# Mutations in a minibinder against a DUF309 domain-containing protein

The target is a DUF309 domain-containing protein from Bacillales.

Target sequence: MQERYPEQYLQFLKKFNQREFYDCHDLLEDIWMEQKTNKFLQGLLQMAVGLYHLECGNIKGARWMFTNAHKYLRAYSPQYWDLSVDEVLSYLEKCLQALPSSEKIPYDEVEKLDFPYQTFQLITEGNTDEGQ

Starting binder: SPEERVRALLEQGAERLRENYEEYRTALSGLSPEQAFAALEELGEEAMQAGESSFELDLEVTKLVAEVRAR

Modelled complex:
């Protein structure tokens, strides 16, 4: 049971924290193709794809992906595969609130957005008990 | 022209994206990034309306977008 989740899941988190959202999509899509009923993987995939749409100025697509990601991931609250799903759900809510009202913006206008980016770390036992 | 080719591909519909994938790649490479992104956003909006295939079609659109961004 030491490998209860695929290596690509761990690499997804590293790429996500580096804001490499297409790489996140690539890593998770491989796993998801073998297990399309896995809504946790689908939710994470749609979160990364939503951020990629945003980077391309596609606000409608980003909203669509964030909405579906939230819908799928809430079944895995509060925690799954050592990830705080509640933290991810809160982040998706912030994303939805931060999206421009338009359906699209020019790709060169995306750089001007003050969009909330966030990193995620796995819950680990090795970081001490409570840090006190 | 690349613009005319992309328009013709778009008129065939997003449902044919997998069949037309290489033709999209070739035609999009002849457009400026701004023009290519605009065409891909139109294609993505059609993919969103494809019902049960929408997500898988959007994954294909995303691959084309990534190629334009890599230029």

All structures and outcomes here come from a structure prediction model, not from measurement, and real binding may differ.

Trial 1. Binder Lys63, which only grazes target Tyr22 and Glu29, goes to Met. The variant's predicted engagement with the target fades sharply, and the starting design remains the parent. The model cannot place the variant reliably. Losing a positive charge near Glu29 may matter, but such light contacts do not explain so large a drop.

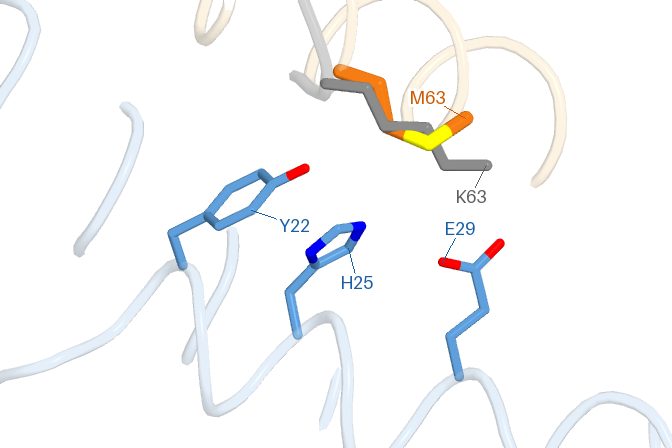
Lys63 to Met, with the old side chain in gray, the new one in orange, and target Tyr22, His25 and Glu29 in blue. Here and below, any dashes link polar atoms that lie close in one sampled model; the description keeps to bonds found in a majority of the models.

Trial 2. Binder Asp58, which hydrogen-bonds to target His53 and lies against Trp64 and Met65, goes to Gln. Introducing this mutation raises the predicted affinity, and the variant becomes the parent. Gln58 keeps the Trp64 and Met65 contacts, while the bond to His53 passes to binder Thr62. Binder Glu45 also gains a salt bridge to target Lys60. A neutral amide probably sits more comfortably than a carboxylate against these hydrophobic side chains.

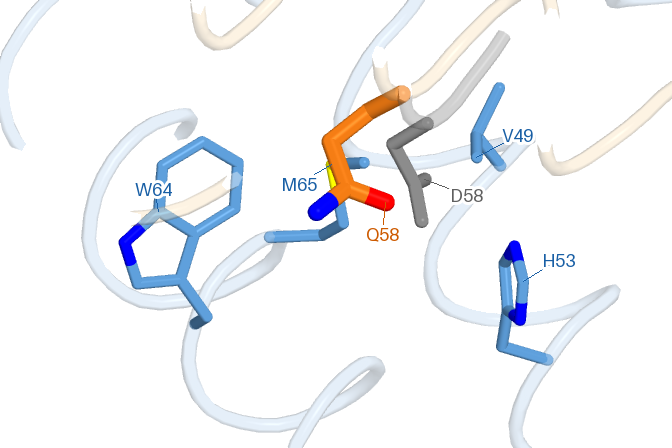
Asp58 to Gln, with target Val49, His53, Trp64 and Met65.

Trial 3. Binder Thr62, which touches target Tyr22 and Tyr52 and hydrogen-bonds to His53, goes to Leu. Against the target, this variant is predicted to perform worse than the parent, so Thr stays. Leu62 keeps both tyrosine contacts and reaches target His25 and Val49, but cannot bond to His53, and binder Ser54 and Gln58 come away from target Trp64. The extra hydrophobic contact apparently does not make up for losing a compact side chain with a hydroxyl.

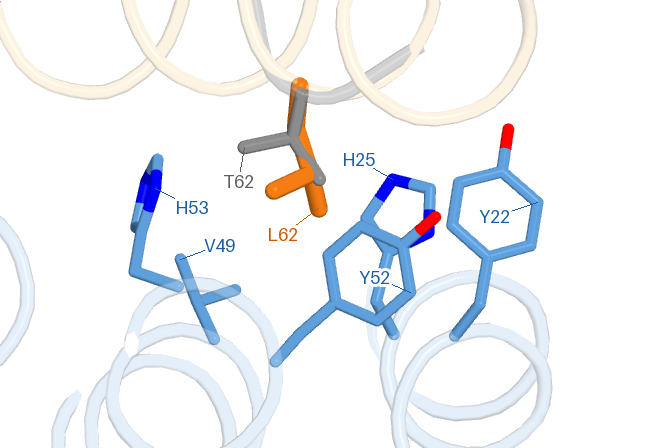
Thr62 to Leu, with target Tyr22, His25, Val49, Tyr52 and His53.

Trial 4. Binder Gly44, in helix 3 and without any consistent target contact, goes to Ser. With this mutation the binder is expected to bind more avidly, and Ser44 is carried forward. The serine brushes target Asn58 and Gly61, and binder Glu41 now rests against target Asn58 and Lys104. Replacing a flexible glycine may steady the helix and help seat it against these target loops.

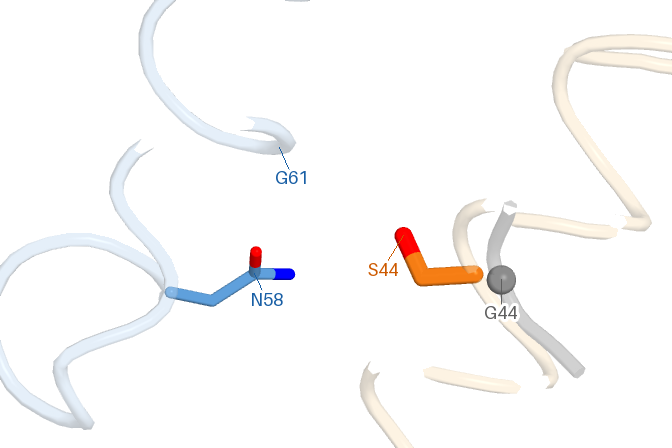
Gly44 to Ser, with target Asn58 and Gly61.

Trial 5. Binder Met48, which reaches from helix 3 to target Lys60 and Trp64, goes to Trp. The variant's modelled engagement falls steeply, and the parent is unchanged. Trp48 meets target Gly61, Trp64 and Met65 but leaves Lys60. Binder Glu41 loses its loop contacts, and binder Gln58 separates from Trp64. The rigid indole probably displaces its neighbours where a flexible methionine can adapt.

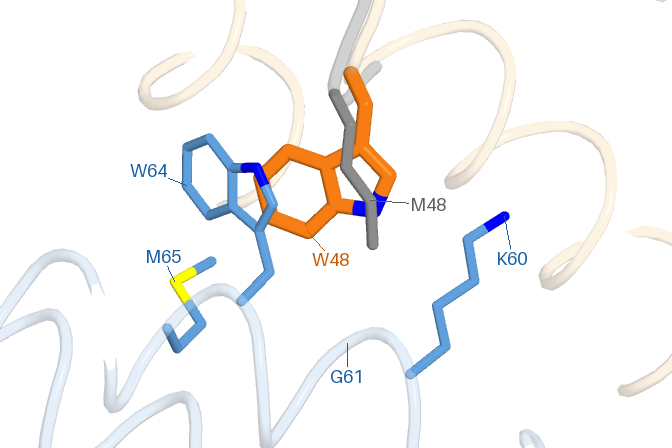
Met48 to Trp, with target Lys60, Gly61, Trp64 and Met65.

Trial 6. Binder Thr62, now against target Tyr22, His25 and Tyr52 and still bonded to His53, goes to Asp. Introducing Asp greatly lowers the predicted affinity, so it is not kept. Asp62 retains His25 and Tyr52 but loses Tyr22 and the His53 bond, and binder Ser54 and Gln58 lose touch with target Trp64. Burying a carboxylate among these rings probably carries a heavy desolvation cost.

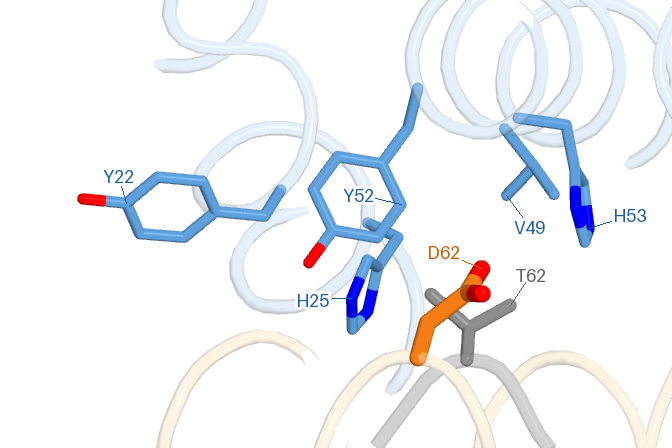
Thr62 to Asp, with target Tyr22, His25, Tyr52 and His53.

Trial 7. Binder Thr62, in the same cluster of target tyrosines and histidines, goes to Lys. The variant is predicted to perform far worse than the parent, which stands. No trustworthy bound arrangement emerges, so there are no new contacts to read. A long, charged side chain presumably fits poorly in a site suited to a small, neutral one.

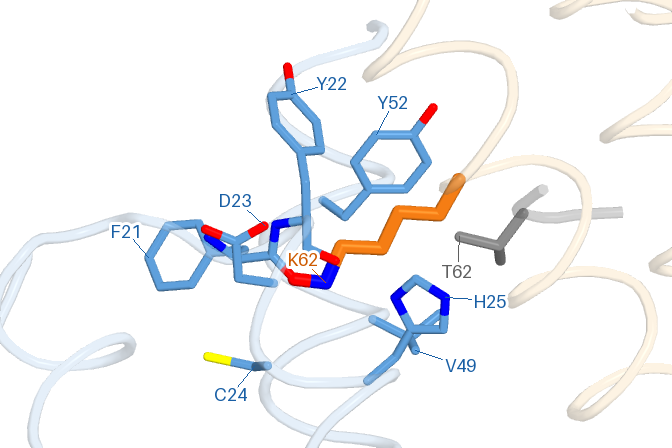
Thr62 to Lys, with target Tyr22, His25, Val49 and Tyr52.

Trial 8. Binder Pro33, near the start of helix 3 and making no lasting contact with the target, goes to Arg. With Arg33 the binder is predicted to hold the target more tightly, and this becomes the parent. The arginine lies against target Tyr107, and binder Phe37 gains a contact with target Cys56. The longer interface seems to outweigh a possible repulsion, as binder Glu34 now sits near target Asp108.

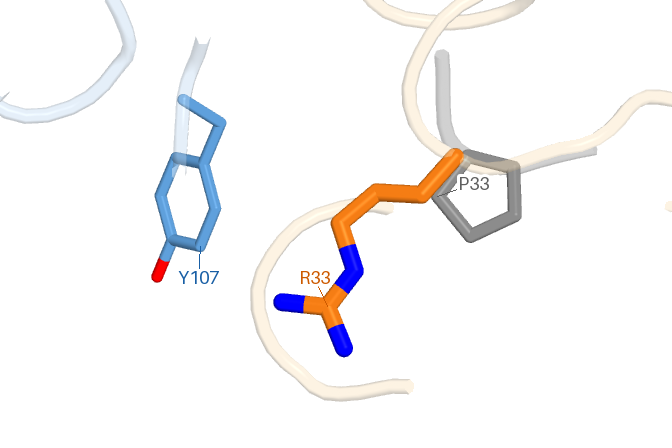
Pro33 to Arg, with target Tyr107.

Trial 9. Binder Phe55, nestled among target Trp32, Gln42, Leu45, Gln46 and Met65, goes to Arg. The variant's computed engagement drops drastically, and Phe stays. The model finds no convincing way to dock it. The phenyl ring probably anchors helix 4 in a largely hydrophobic pocket, where a charged guanidinium would be costly to bury.

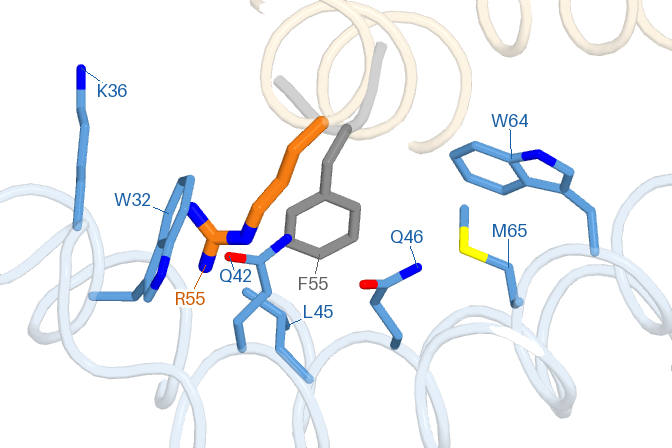
Phe55 to Arg, overlaid on the parent's pose, with target Trp32, Gln42, Leu45, Gln46 and Met65.

Trial 10. Binder Met48, still against target Lys60 and Trp64, goes to Trp, this time in the parent carrying Arg33. Introducing it lowers the predicted affinity by a wide margin, so Met is retained. Trp48 again trades Lys60 for target Gly61 and Met65. Further along the helix, binder Arg33 loses target Tyr107 and binder Phe37 loses target Cys56, which suggests that the added bulk shifts helix 3 as a whole.

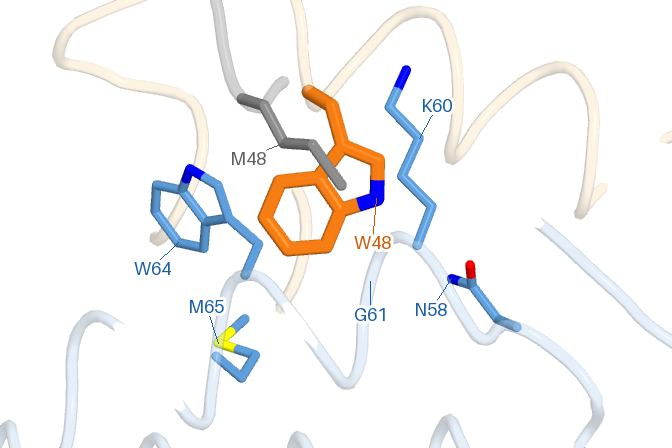
Met48 to Trp, with target Asn58, Lys60, Gly61, Trp64 and Met65.

Trial 11. Binder Arg69 goes to His. The arginine touches target Tyr52, Glu55, Cys56 and Tyr107, forming a salt bridge with Glu55 and a hydrogen bond with Tyr107. The variant is expected to perform worse than the parent and is set aside. His69 hydrogen-bonds to both tyrosines and still touches Cys56, but no longer reaches Glu55. The missing salt bridge is the likely cost.

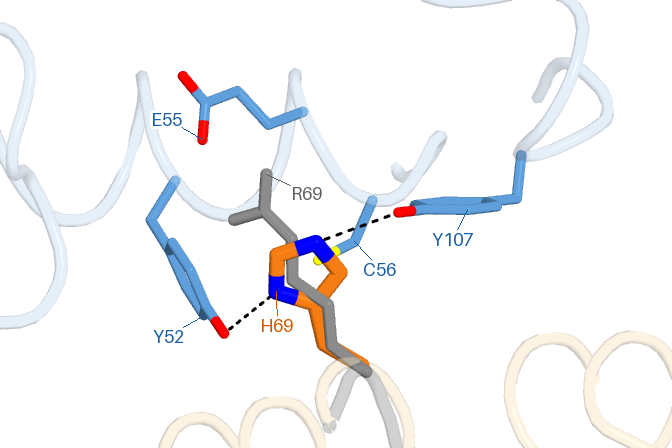
Arg69 to His, with target Tyr52, Glu55, Cys56 and Tyr107.

Trial 12. Binder Phe37, which rests on target Cys56 and Tyr107, goes to Tyr. With this mutation the binder is predicted to bind less avidly, so the parent keeps Phe. Tyr37 touches the same two residues, but hydrogen bonds disappear between binder Ser44 and target Asn58, and between binder Arg69 and target Tyr107. Making room for the hydroxyl may nudge these partners out of alignment.

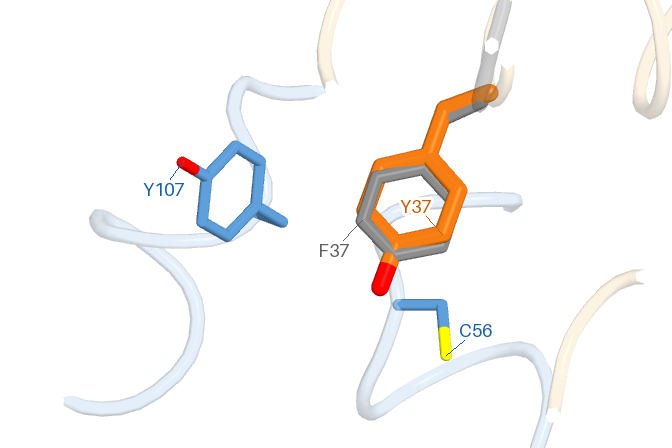
Phe37 to Tyr, with target Cys56 and Tyr107.

Trial 13. Binder Thr62, bonded to target His53 and flanked by Tyr22, His25 and Tyr52, goes to His. The variant's predicted engagement weakens greatly, and the parent stays. Its position on the target is too uncertain to interpret. Histidine can form hydrogen bonds, but its ring is probably too large to stand in for threonine here.

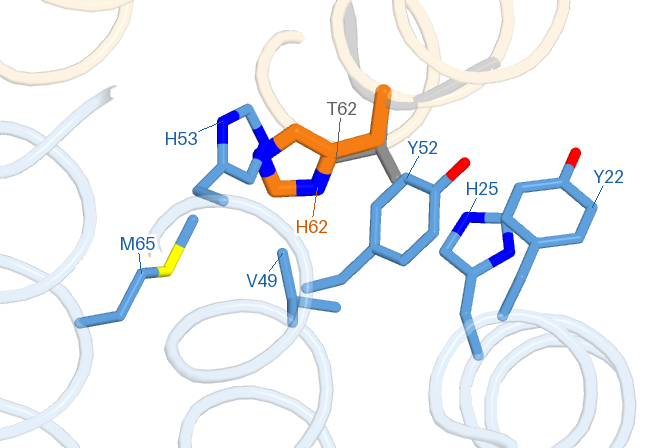
Thr62 to His, overlaid on the parent's pose, with target Tyr22, His25, Tyr52 and His53.

Trial 14. Binder Arg69, with its salt bridge to target Glu55 and hydrogen bond to Tyr107, goes to Leu. Introducing Leu sharply reduces the computed affinity, and Arg remains. Leu69 still touches target Tyr52, Cys56 and Tyr107 but makes neither polar interaction. Histidine kept hydrogen bonding and cost less, so both charge and hydrogen bonding appear to count here.

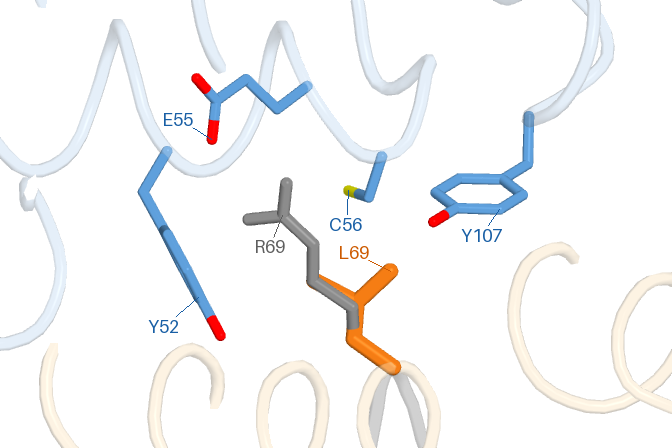
Arg69 to Leu, with target Tyr52, Glu55, Cys56 and Tyr107.

Trial 15. Binder Leu59, which sits against target Glu29, Trp32 and Leu45, goes to Tyr. Against the target, the variant is modelled as performing far worse than the parent and is dropped. The model settles on no dependable complex. The space that leucine fills may be too tight for a longer, rigid ring with a polar tip.

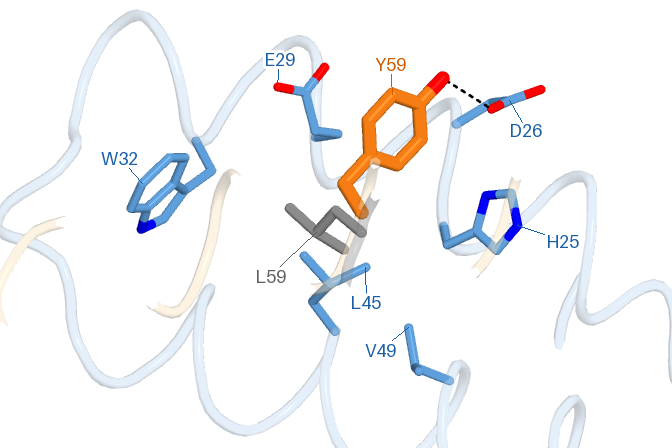
Leu59 to Tyr, with target His25, Glu29, Trp32 and Leu45.

Trial 16. Binder Thr62, in contact with target Tyr22, His25, Tyr52 and His53, goes to Tyr. With this mutation the binder is expected to bind far less avidly, and the parent is retained. The variant cannot be positioned with any certainty. Crowding is a plausible cause, since every replacement tried here is longer than threonine and all fare worse.

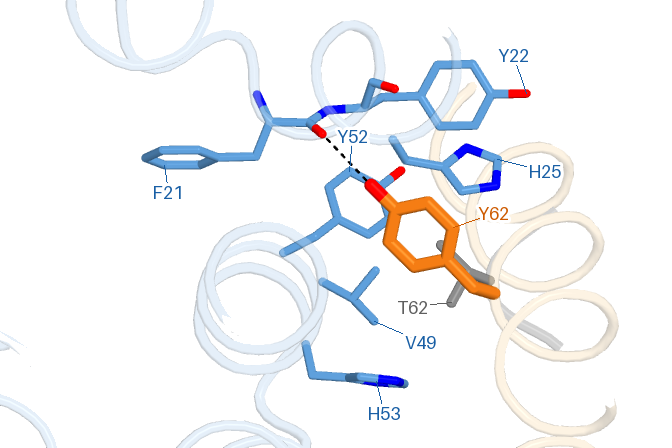
Thr62 to Tyr, with target Tyr22, His25, Val49, Tyr52 and His53.

The best design carries Asp58 to Gln, Gly44 to Ser and Pro33 to Arg. It is predicted to perform far better than the starting binder, and its interface is modelled with confidence.

Final binder: SPEERVRALLEQGAERLRENYEEYRTALSGLSREQAFAALEELSEEAMQAGESSFELQLEVTKLVAEVRAR

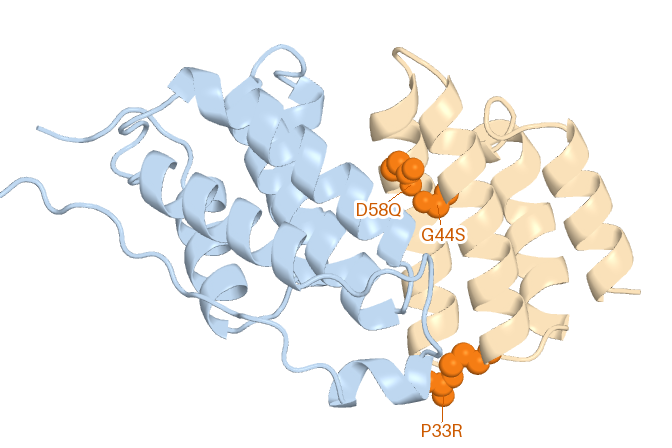
The final complex, with the target in pale blue, the binder in pale orange, and side chains that differ from the start as orange spheres.

The predictions favor a close-fitting binder helix 4 as the core of the interface. They prefer Phe55 in the pocket around target Trp32, Leu45 and Met65, with Leu59 alongside, and neutral Gln58 over Asp against target Trp64. Binder position 62 does best with a small threonine that can hydrogen-bond to target His53. Positive side chains are favored opposite the target's acids: binder Arg69 pairs with target Glu55 and, in the final model, binder Lys63 with target Glu29.

Along binder helix 3, the predictions favor Arg33 and Phe37 against target Tyr107, Ser44, which hydrogen-bonds to target Asn58 in the final model, and a flexible Met48 against target Lys60 and Trp64. They argue against extra bulk at binder positions 48, 59 and 62, charge at 55 or 62, a ring hydroxyl at 37, and loss of the positive charge at 63 or 69.